Interviewer: What is the target, and where does the binder sit?

Designer: It is a putative Fis-like DNA-binding protein from Pseudomonadota, or possibly one domain of it. The site is a helical surface, largely nonpolar with some polar and charged residues, and an 89-residue minibinder lies against it. All structures and outcomes here are computed predictions, untested by experiment.

Interviewer: The target sequence is: MEKYFHDLNGEKVSGVYDMVLAEVERPLLESVMKHARSNQCRAAEILGINRNTLRKKLKQYKLDK

The starting binder is: DNSGGISREERVAIFLELMEAIRKFAIKFLRSLPDPDYELIEKFEELPNLSPSERIKRMGQLLKELAKMHIVGIALLMIFNKIYKILIQ

Here is the predicted structure of the unmutated complex.
């Protein structure tokens, strides 16, 4: 946590957004998958993103099983 | 069933779970600073005491306050607003 904030000195806003997103996106995806009953098509519809994008994010966070 | 195969109640529940993640992150960030703003930390700590509708409204206010002082707050506010638009609006 402190490493990210230290590394953000002089960083542009988009870099900070991506770092903060990484911290909260996992809980969001976990919640969406729970409410979608592990159905990736349904979860993608809830989030308004395509299935390939969701599948990539799920692999990134090791939520794809 | 409800619109889009998921009810409004479930969309609110997902959003509340996201807000809990944002709340925990914001508190952790604020406590990591050399001179923590304990008044703002307390405001984030009190959020779970509010009803769901008031919690959403108050979170938006607190993230705006954080955004005035820290670039992390700007990022959290952007994420909050984006997901609110997807799930709640």
């Amino acid at each position: 946590m402190e490493k990210y904030f230290h590394d953000l000195n002089g960083e542009k806003v988009s870099g900070v957004y991506d770092m903060v997103l990484a911290e909260v996106e996992r809980p969001l995806l976990e919640s969406v998958m729970k409410h979608a009953r592990s159905n990736q098509c349904r979860a993608a519809e809830i989030l308004g993103i395509n299935r390939n994008t969701l599948r990539k994010k799920l692999k990134q966070y090791k939520l794809d099983k | 069933d409800n619109s889009g195969g998921i009810s409004r109640e479930e969309r609110v529940a997902i959003f509340l779970e996201l807000m809990e993640a944002i709340r925990k992150f914001a508190i952790k960030f604020l406590r990591s600073l050399p001179d923590p703003d304990y008044e703002l930390i307390e405001k984030f700590e009190e959020l779970p005491n509010l009803s769901p509708s008031e919690r959403i409204k108050r979170m938006g206010q607190l993230l705006k306050e954080l955004a005035k002082m820290h670039i992390v707050g700007i990022a959290l506010l952007m994420i909050f607003n984006k997901i609110y638009k997807i799930l709640i609006q």

How do they meet?

Designer: Mainly through two binder helices. Helix 1 runs along the target from Val20 to His35, while helix 4 covers target residues including Val16, Tyr17, Val20 and Leu28. Each step mutates the best binder so far, which we call the parent sequence.

Interviewer: What happens with Ile14→Met, Ala21→Met, Ala75→Leu and Ile86→Ala together?

Designer: The variant ranks far lower. In the parent sequence, Ile14 of helix 1 rests on target Ser31, Val32 and His35, and Ala21 on target Pro27. In helix 4, Ala75 meets target Val16 and Val20, and Ile86 meets target Leu47. Enlarging both alanines may crowd the interface, but the variant cannot be placed reliably, and no single mutation can be blamed.

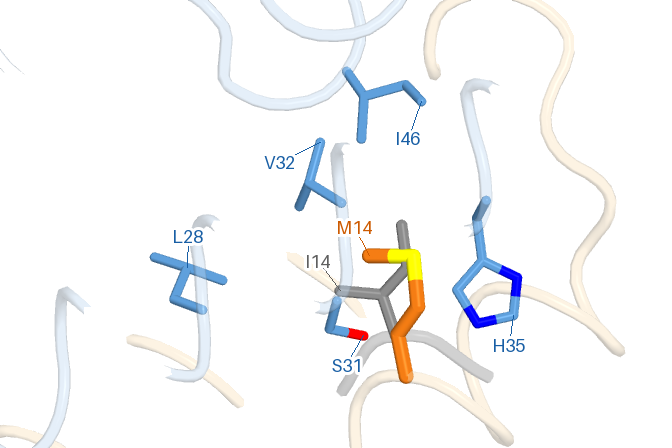
Ile14→Met near target Ser31, Val32 and His35, with the old side chain gray, the new one orange and target residues blue. These views use one predicted model apiece and draw its polar contacts as dashes; the text goes by what most predictions agree on, which may be fewer bonds.

Interviewer: And Gly4→Ser, in the opening loop?

Designer: The ranking hardly moves, so glycine stays. It has no lasting contact, and serine only grazes target Glu45, apparently too little to matter.

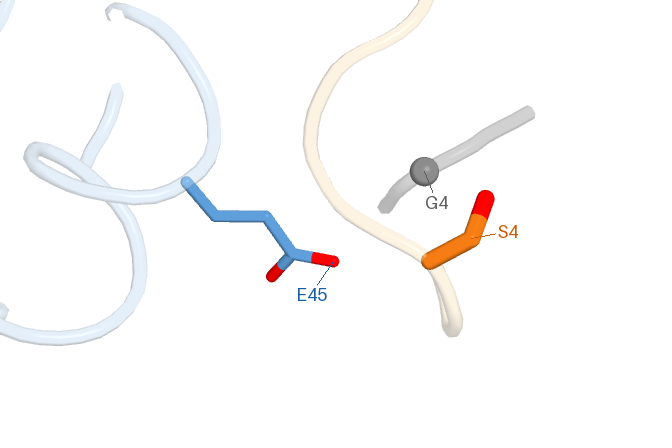
Gly4→Ser near target Glu45, with the old binder laid onto the new pose.

Interviewer: How about Ile14→Leu with Leu87→Val?

Designer: That pair is computed to be strongly unfavorable, and its placement is uncertain. Leucine moves the branch point of the side chain facing target Ser31, Val32 and His35. Valine shortens a helix 4 residue that only brushes target Ile46. Both mutations keep the nonpolar character, which suggests that shape matters.

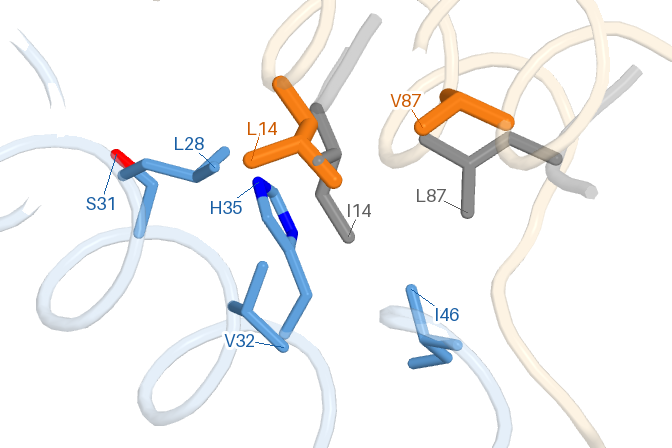
Ile14→Leu and Leu87→Val with target Val32, His35 and Ile46.

Interviewer: What does Ile71→Leu do?

Designer: It ranks higher and enters the parent sequence. At the start of helix 4, isoleucine touches target Val13 and Val16, whereas leucine keeps Val16 and reaches Leu8 instead of Val13. Branching farther from the backbone may suit this nonpolar corner.

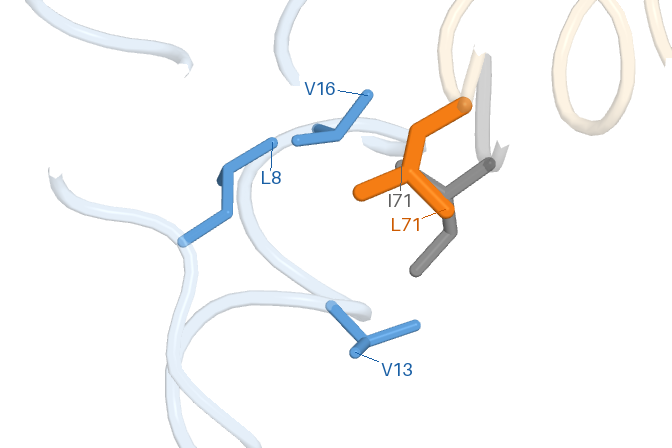
Ile71→Leu among target Leu8, Val13 and Val16.

Interviewer: And next door, Val72→Leu?

Designer: It comes out level, and valine is retained. Either side chain lies against target Val20. Elsewhere, binder Leu18 gains target Val24 while binder Ile14 loses target Ser31, changes that may offset each other.

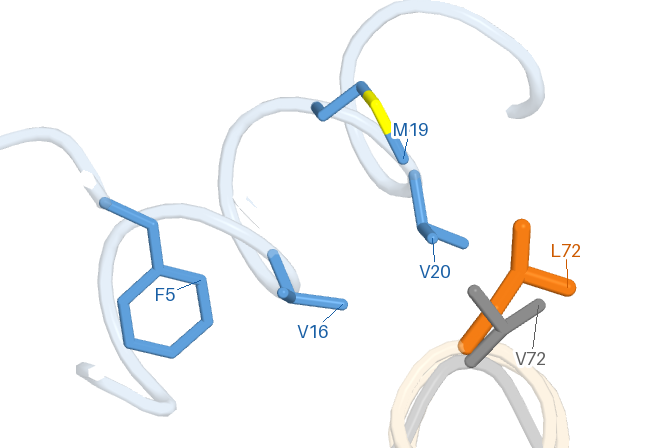
Val72→Leu with target Phe5, Val16, Met19 and Val20.

Interviewer: What about Ile22→Trp in helix 1?

Designer: It scores far below the parent sequence. Tryptophan turns a glancing contact with target Val24 into a full one, and binder Leu18 picks up target Pro27, so the contacts do not explain the drop. The large ring may be hard to accommodate between the helices.

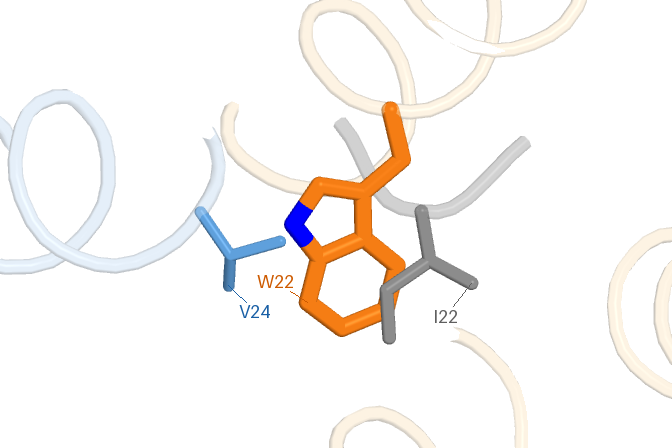
Ile22→Trp beside target Val24.

Interviewer: How do Leu71→Trp and Ile79→Trp fare together?

Designer: They come out far behind in the prediction, with no dependable arrangement of the complex. Binder Leu71 had touched target Leu8 and Val16. Ile79, midway along helix 4, had nestled among target Tyr17, Val20, Leu21 and Val24. A bulky indole ring plausibly overfills that space, though either mutation could be responsible.

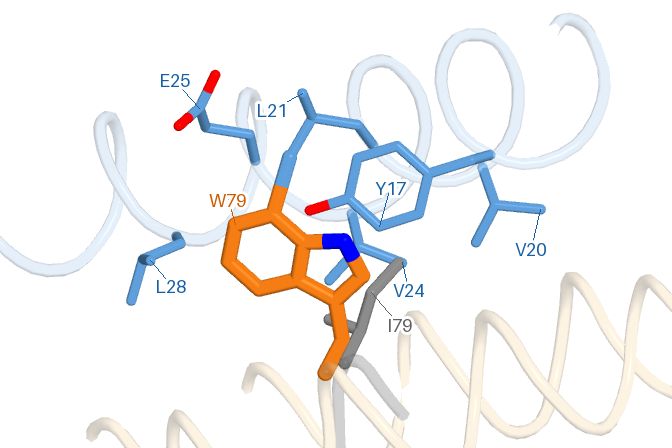
Ile79→Trp with target Tyr17, Val20, Leu21 and Val24.

Interviewer: What does Ile14→Val do alone?

Designer: It is expected to reduce affinity sharply. Valine, one carbon smaller, still meets target Val32 and His35 but no longer Ser31. This step isolates position 14 and suggests that isoleucine's full shape is needed to fill the spot, which may also bear on the earlier methionine and leucine variants.

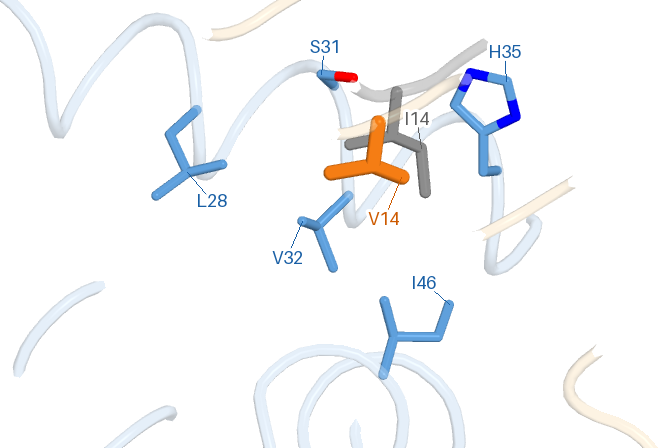
Ile14→Val facing target Ser31, Val32 and His35.

Interviewer: Suppose Ala21→Ile, Lys28→Gln, Leu71→Gly and Leu87→Met are combined?

Designer: That design ranks much lower, and its binding mode is unresolved. Isoleucine adds bulk where alanine sat against target Pro27. Glycine removes the side chain that reached target Leu8 and Val16, and it tends to loosen helices. Binder Lys28 and Leu87 had only skimmed target Met1 and Ile46, respectively, but the four effects cannot be separated.

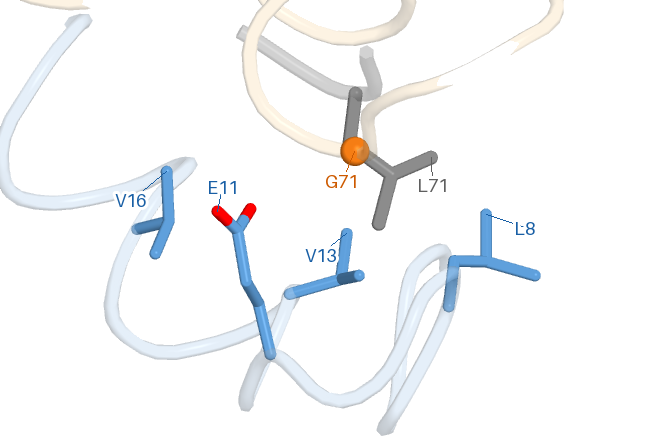
Leu71→Gly near target Leu8, Val13 and Val16.

Interviewer: And Ala13→Asp with Phe25→Asn, both in helix 1?

Designer: They are computed to be highly unfavorable. Aspartate presses on target His35, which alanine scarcely reached. Asparagine trades phenylalanine's packing against target Val20 and Glu23 for a hydrogen bond to Glu23. That bond may not repay the lost nonpolar cover, and both new residues are relatively poor helix formers.

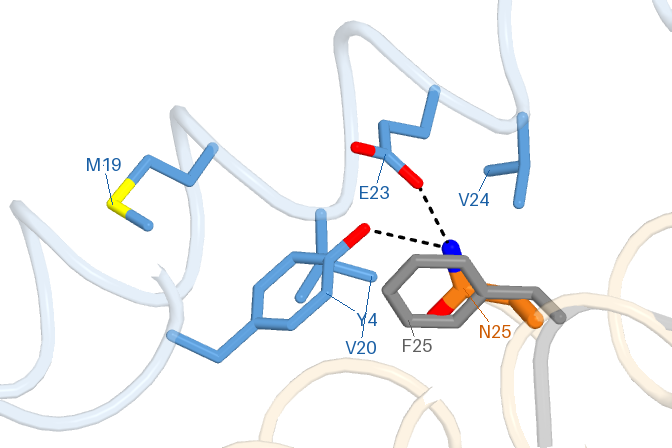
Phe25→Asn with target Val20, Glu23 and Val24.

Interviewer: What comes of Ala13→Asn plus Ile14→Glu?

Designer: The pair scores far below the parent sequence, and the prediction does not settle on a pose. Binder Ala13 had been marginal against target His35, but Ile14 had covered Ser31, Val32 and His35. Burying a charged glutamate there would probably be costly, although asparagine may contribute too.

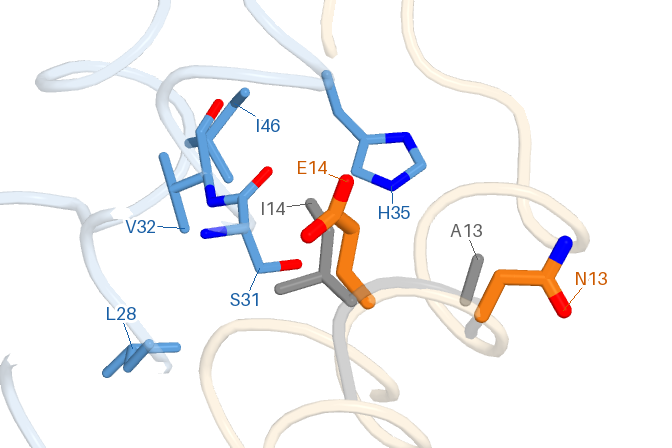
Ile14→Glu and Ala13→Asn near target Val32 and His35, with the variant laid onto the earlier design's pose.

Interviewer: How about Phe25→Ile with Val72→Phe?

Designer: This comes out ahead in the prediction, and both mutations carry forward. Binder position 25 shifts from target Val20 and Glu23 to Glu23 and Val24. The new ring at 72 keeps target Val20 and adds Met19. Binder Leu18 and Ile22 also gain target Val24, while Ile14 loses target Ser31. One reading is that helix 4 now supplies the aromatic cover over Val20, letting helix 1 settle around Val24.

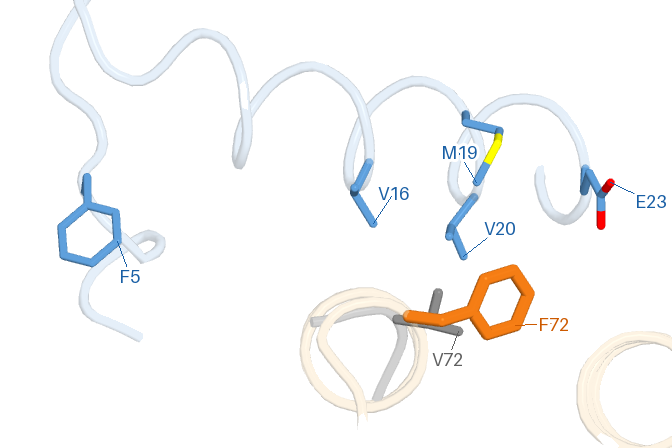
Val72→Phe with target Val16, Met19 and Val20.

Interviewer: What about Ala75→Arg and Ile83→Leu in helix 4?

Designer: They are expected to reduce affinity greatly, and no trustworthy pose emerges. Binder Ala75 had been tucked against target Tyr17 and Val20, and Ile83 against target Leu28. A long, charged arginine seems ill suited to that close nonpolar contact. The earlier variant with leucine at 75 fits a size limit too, but neither isolates the position.

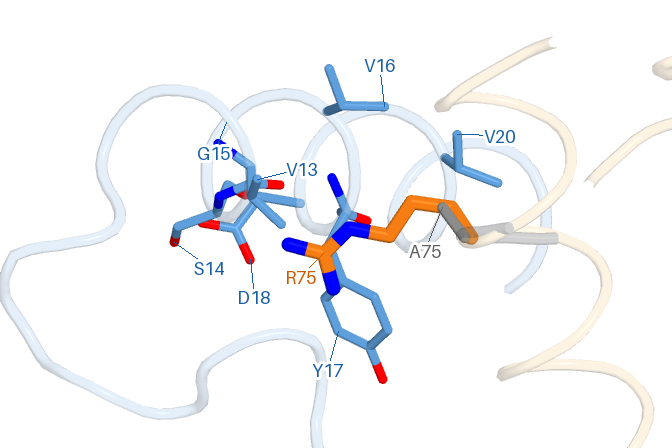
Ala75→Arg near target Val16, Tyr17 and Val20, with the variant laid onto the earlier design's pose.

Interviewer: And Met78→Phe with Ile79→Leu?

Designer: The result ranks lower, so neither is kept. Phenylalanine retains target Tyr17 but loses methionine's contact with target Met1, while leucine meets the same residues as isoleucine. Binder Leu71 gains target Phe5, yet Leu18 and Ile22 both lose target Val24. Reshaping helix 4 may thus disturb how helix 1 sits.

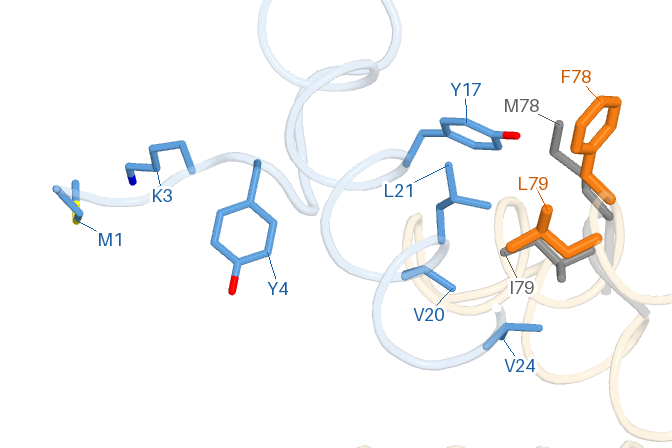
Ile79→Leu and Met78→Phe with target Met1, Tyr17, Val20, Leu21 and Val24.

Interviewer: What do Leu18→Phe and Lys28→Arg do?

Designer: Together they are expected to enhance affinity, and both join the parent sequence. Phenylalanine offers a larger nonpolar surface to target Val24 and Leu28, the same residues leucine touched. Farther along helix 1, lysine had no stable partner, whereas arginine forms a salt bridge with target Glu23. Either change could account for the gain.

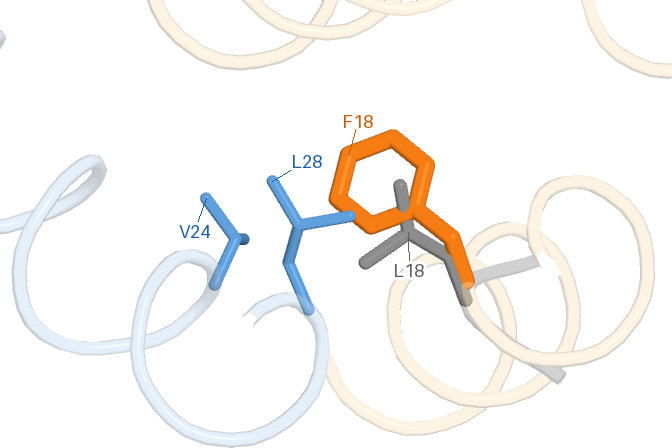
Leu18→Phe against target Val24 and Leu28.

Interviewer: How does the set Asp1→Asn, Glu10→Pro, Ile25→Thr and Leu71→Asn fare?

Designer: It scores above the parent sequence and replaces it. Binder position 1 stays clear of the target, and proline, early in helix 1, drops glutamate's faint contact with target His35. Threonine, branched like isoleucine, still meets target Glu23 and Val24. Asparagine rests on target Val16, where leucine by now only grazed Val13 and Val16. Binder Ile14 also regains target Ser31. Positions 25 and 71 seem to tolerate polar groups in this setting, but the credit belongs to the set.

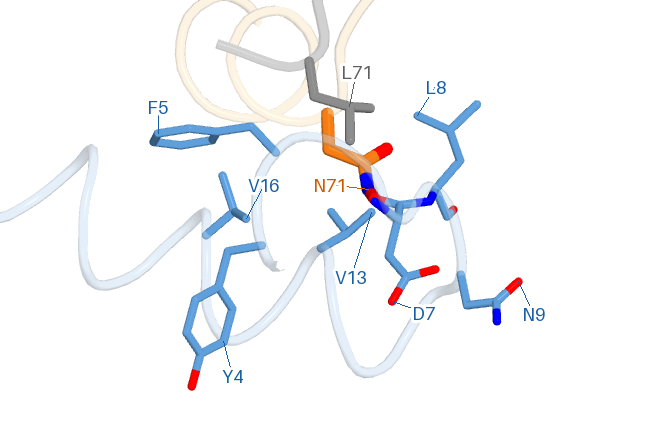
Leu71→Asn near target Leu8, Val13 and Val16.

Interviewer: And His70→Ser, in the loop before helix 4?

Designer: It ranks about the same, so histidine remains. Neither residue holds a contact with the target. Binder Ile22 picks up target Val24 again, without evident benefit.

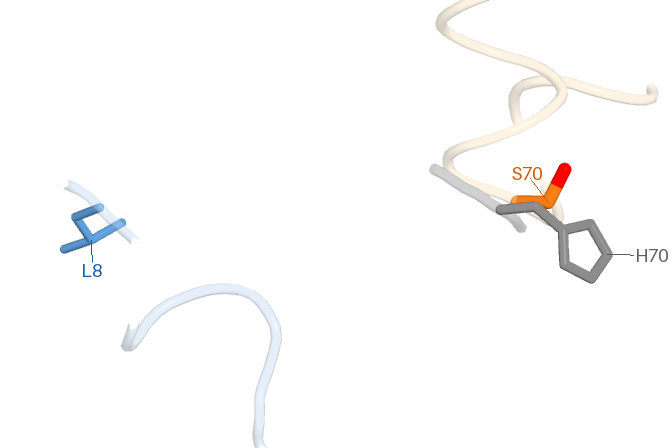
His70→Ser with target Leu8.

Interviewer: What about Arg28→Glu?

Designer: The prediction is essentially a tie, and arginine stays. The salt bridge to target Glu23 gives way to two neighboring negative charges, so the contacts alone do not explain the result. Water may screen this pairing. It hints that Phe18 mattered more than Arg28 when they arrived together.

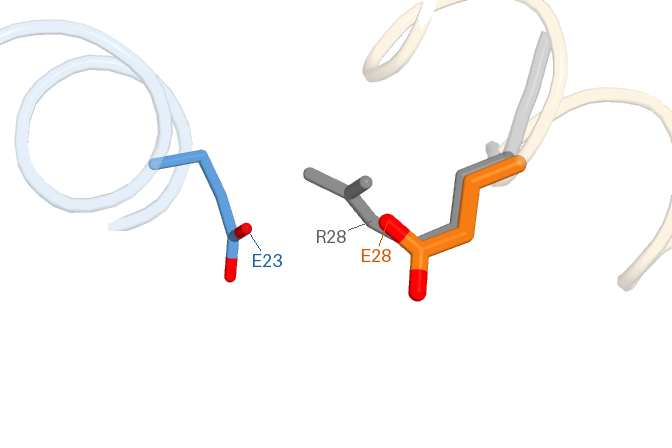
Arg28→Glu beside target Glu23.

Interviewer: Which design is best overall?

Designer: The one carrying Asp1→Asn, Glu10→Pro, Leu18→Phe, Phe25→Thr, Lys28→Arg, Ile71→Asn and Val72→Phe relative to the start. It ranks far higher than the starting binder, and its interface is predicted with confidence.

Its sequence is: NNSGGISREPRVAIFLEFMEAIRKTAIRFLRSLPDPDYELIEKFEELPNLSPSERIKRMGQLLKELAKMHNFGIALLMIFNKIYKILIQ

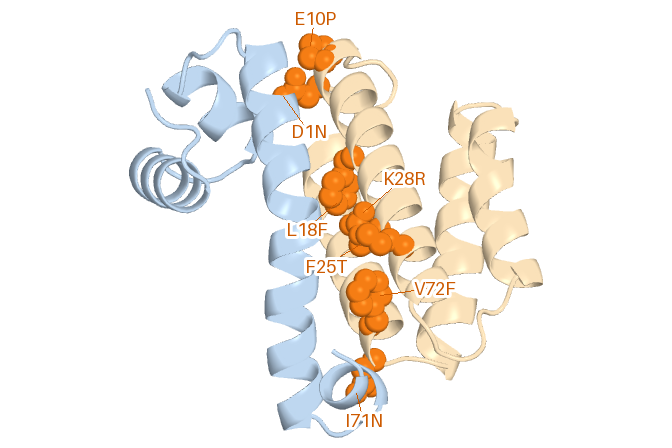
The whole final complex, with the target pale blue, the binder pale orange and side chains that differ from the start as orange spheres.

Interviewer: So what does this target want from a binder?

Designer: The predictions favor two helices with a closely fitted nonpolar face. On helix 1, that means isoleucine at 14 against target Val32 and His35, phenylalanine at 18 over target Val24 and Leu28, and probably a small residue at 21. Binder Glu17, never varied, adds hydrogen bonds to target Ser31 and His35 and a salt bridge to Lys34. On helix 4, they favor phenylalanine at 72 and alanine at 75 over target Val20, with isoleucines at 79 and 83 along the target's strip from Tyr17 to Leu28.

Binder positions 25 and 71 can take threonine and asparagine, respectively, and the charge at 28 seems to matter little. The clearest things to avoid are shortening Ile14 and putting tryptophan at 22. Less certainly, since those mutations came in combinations, the predictions also disfavor other replacements at 14 and extra bulk at 21, 75 or 79.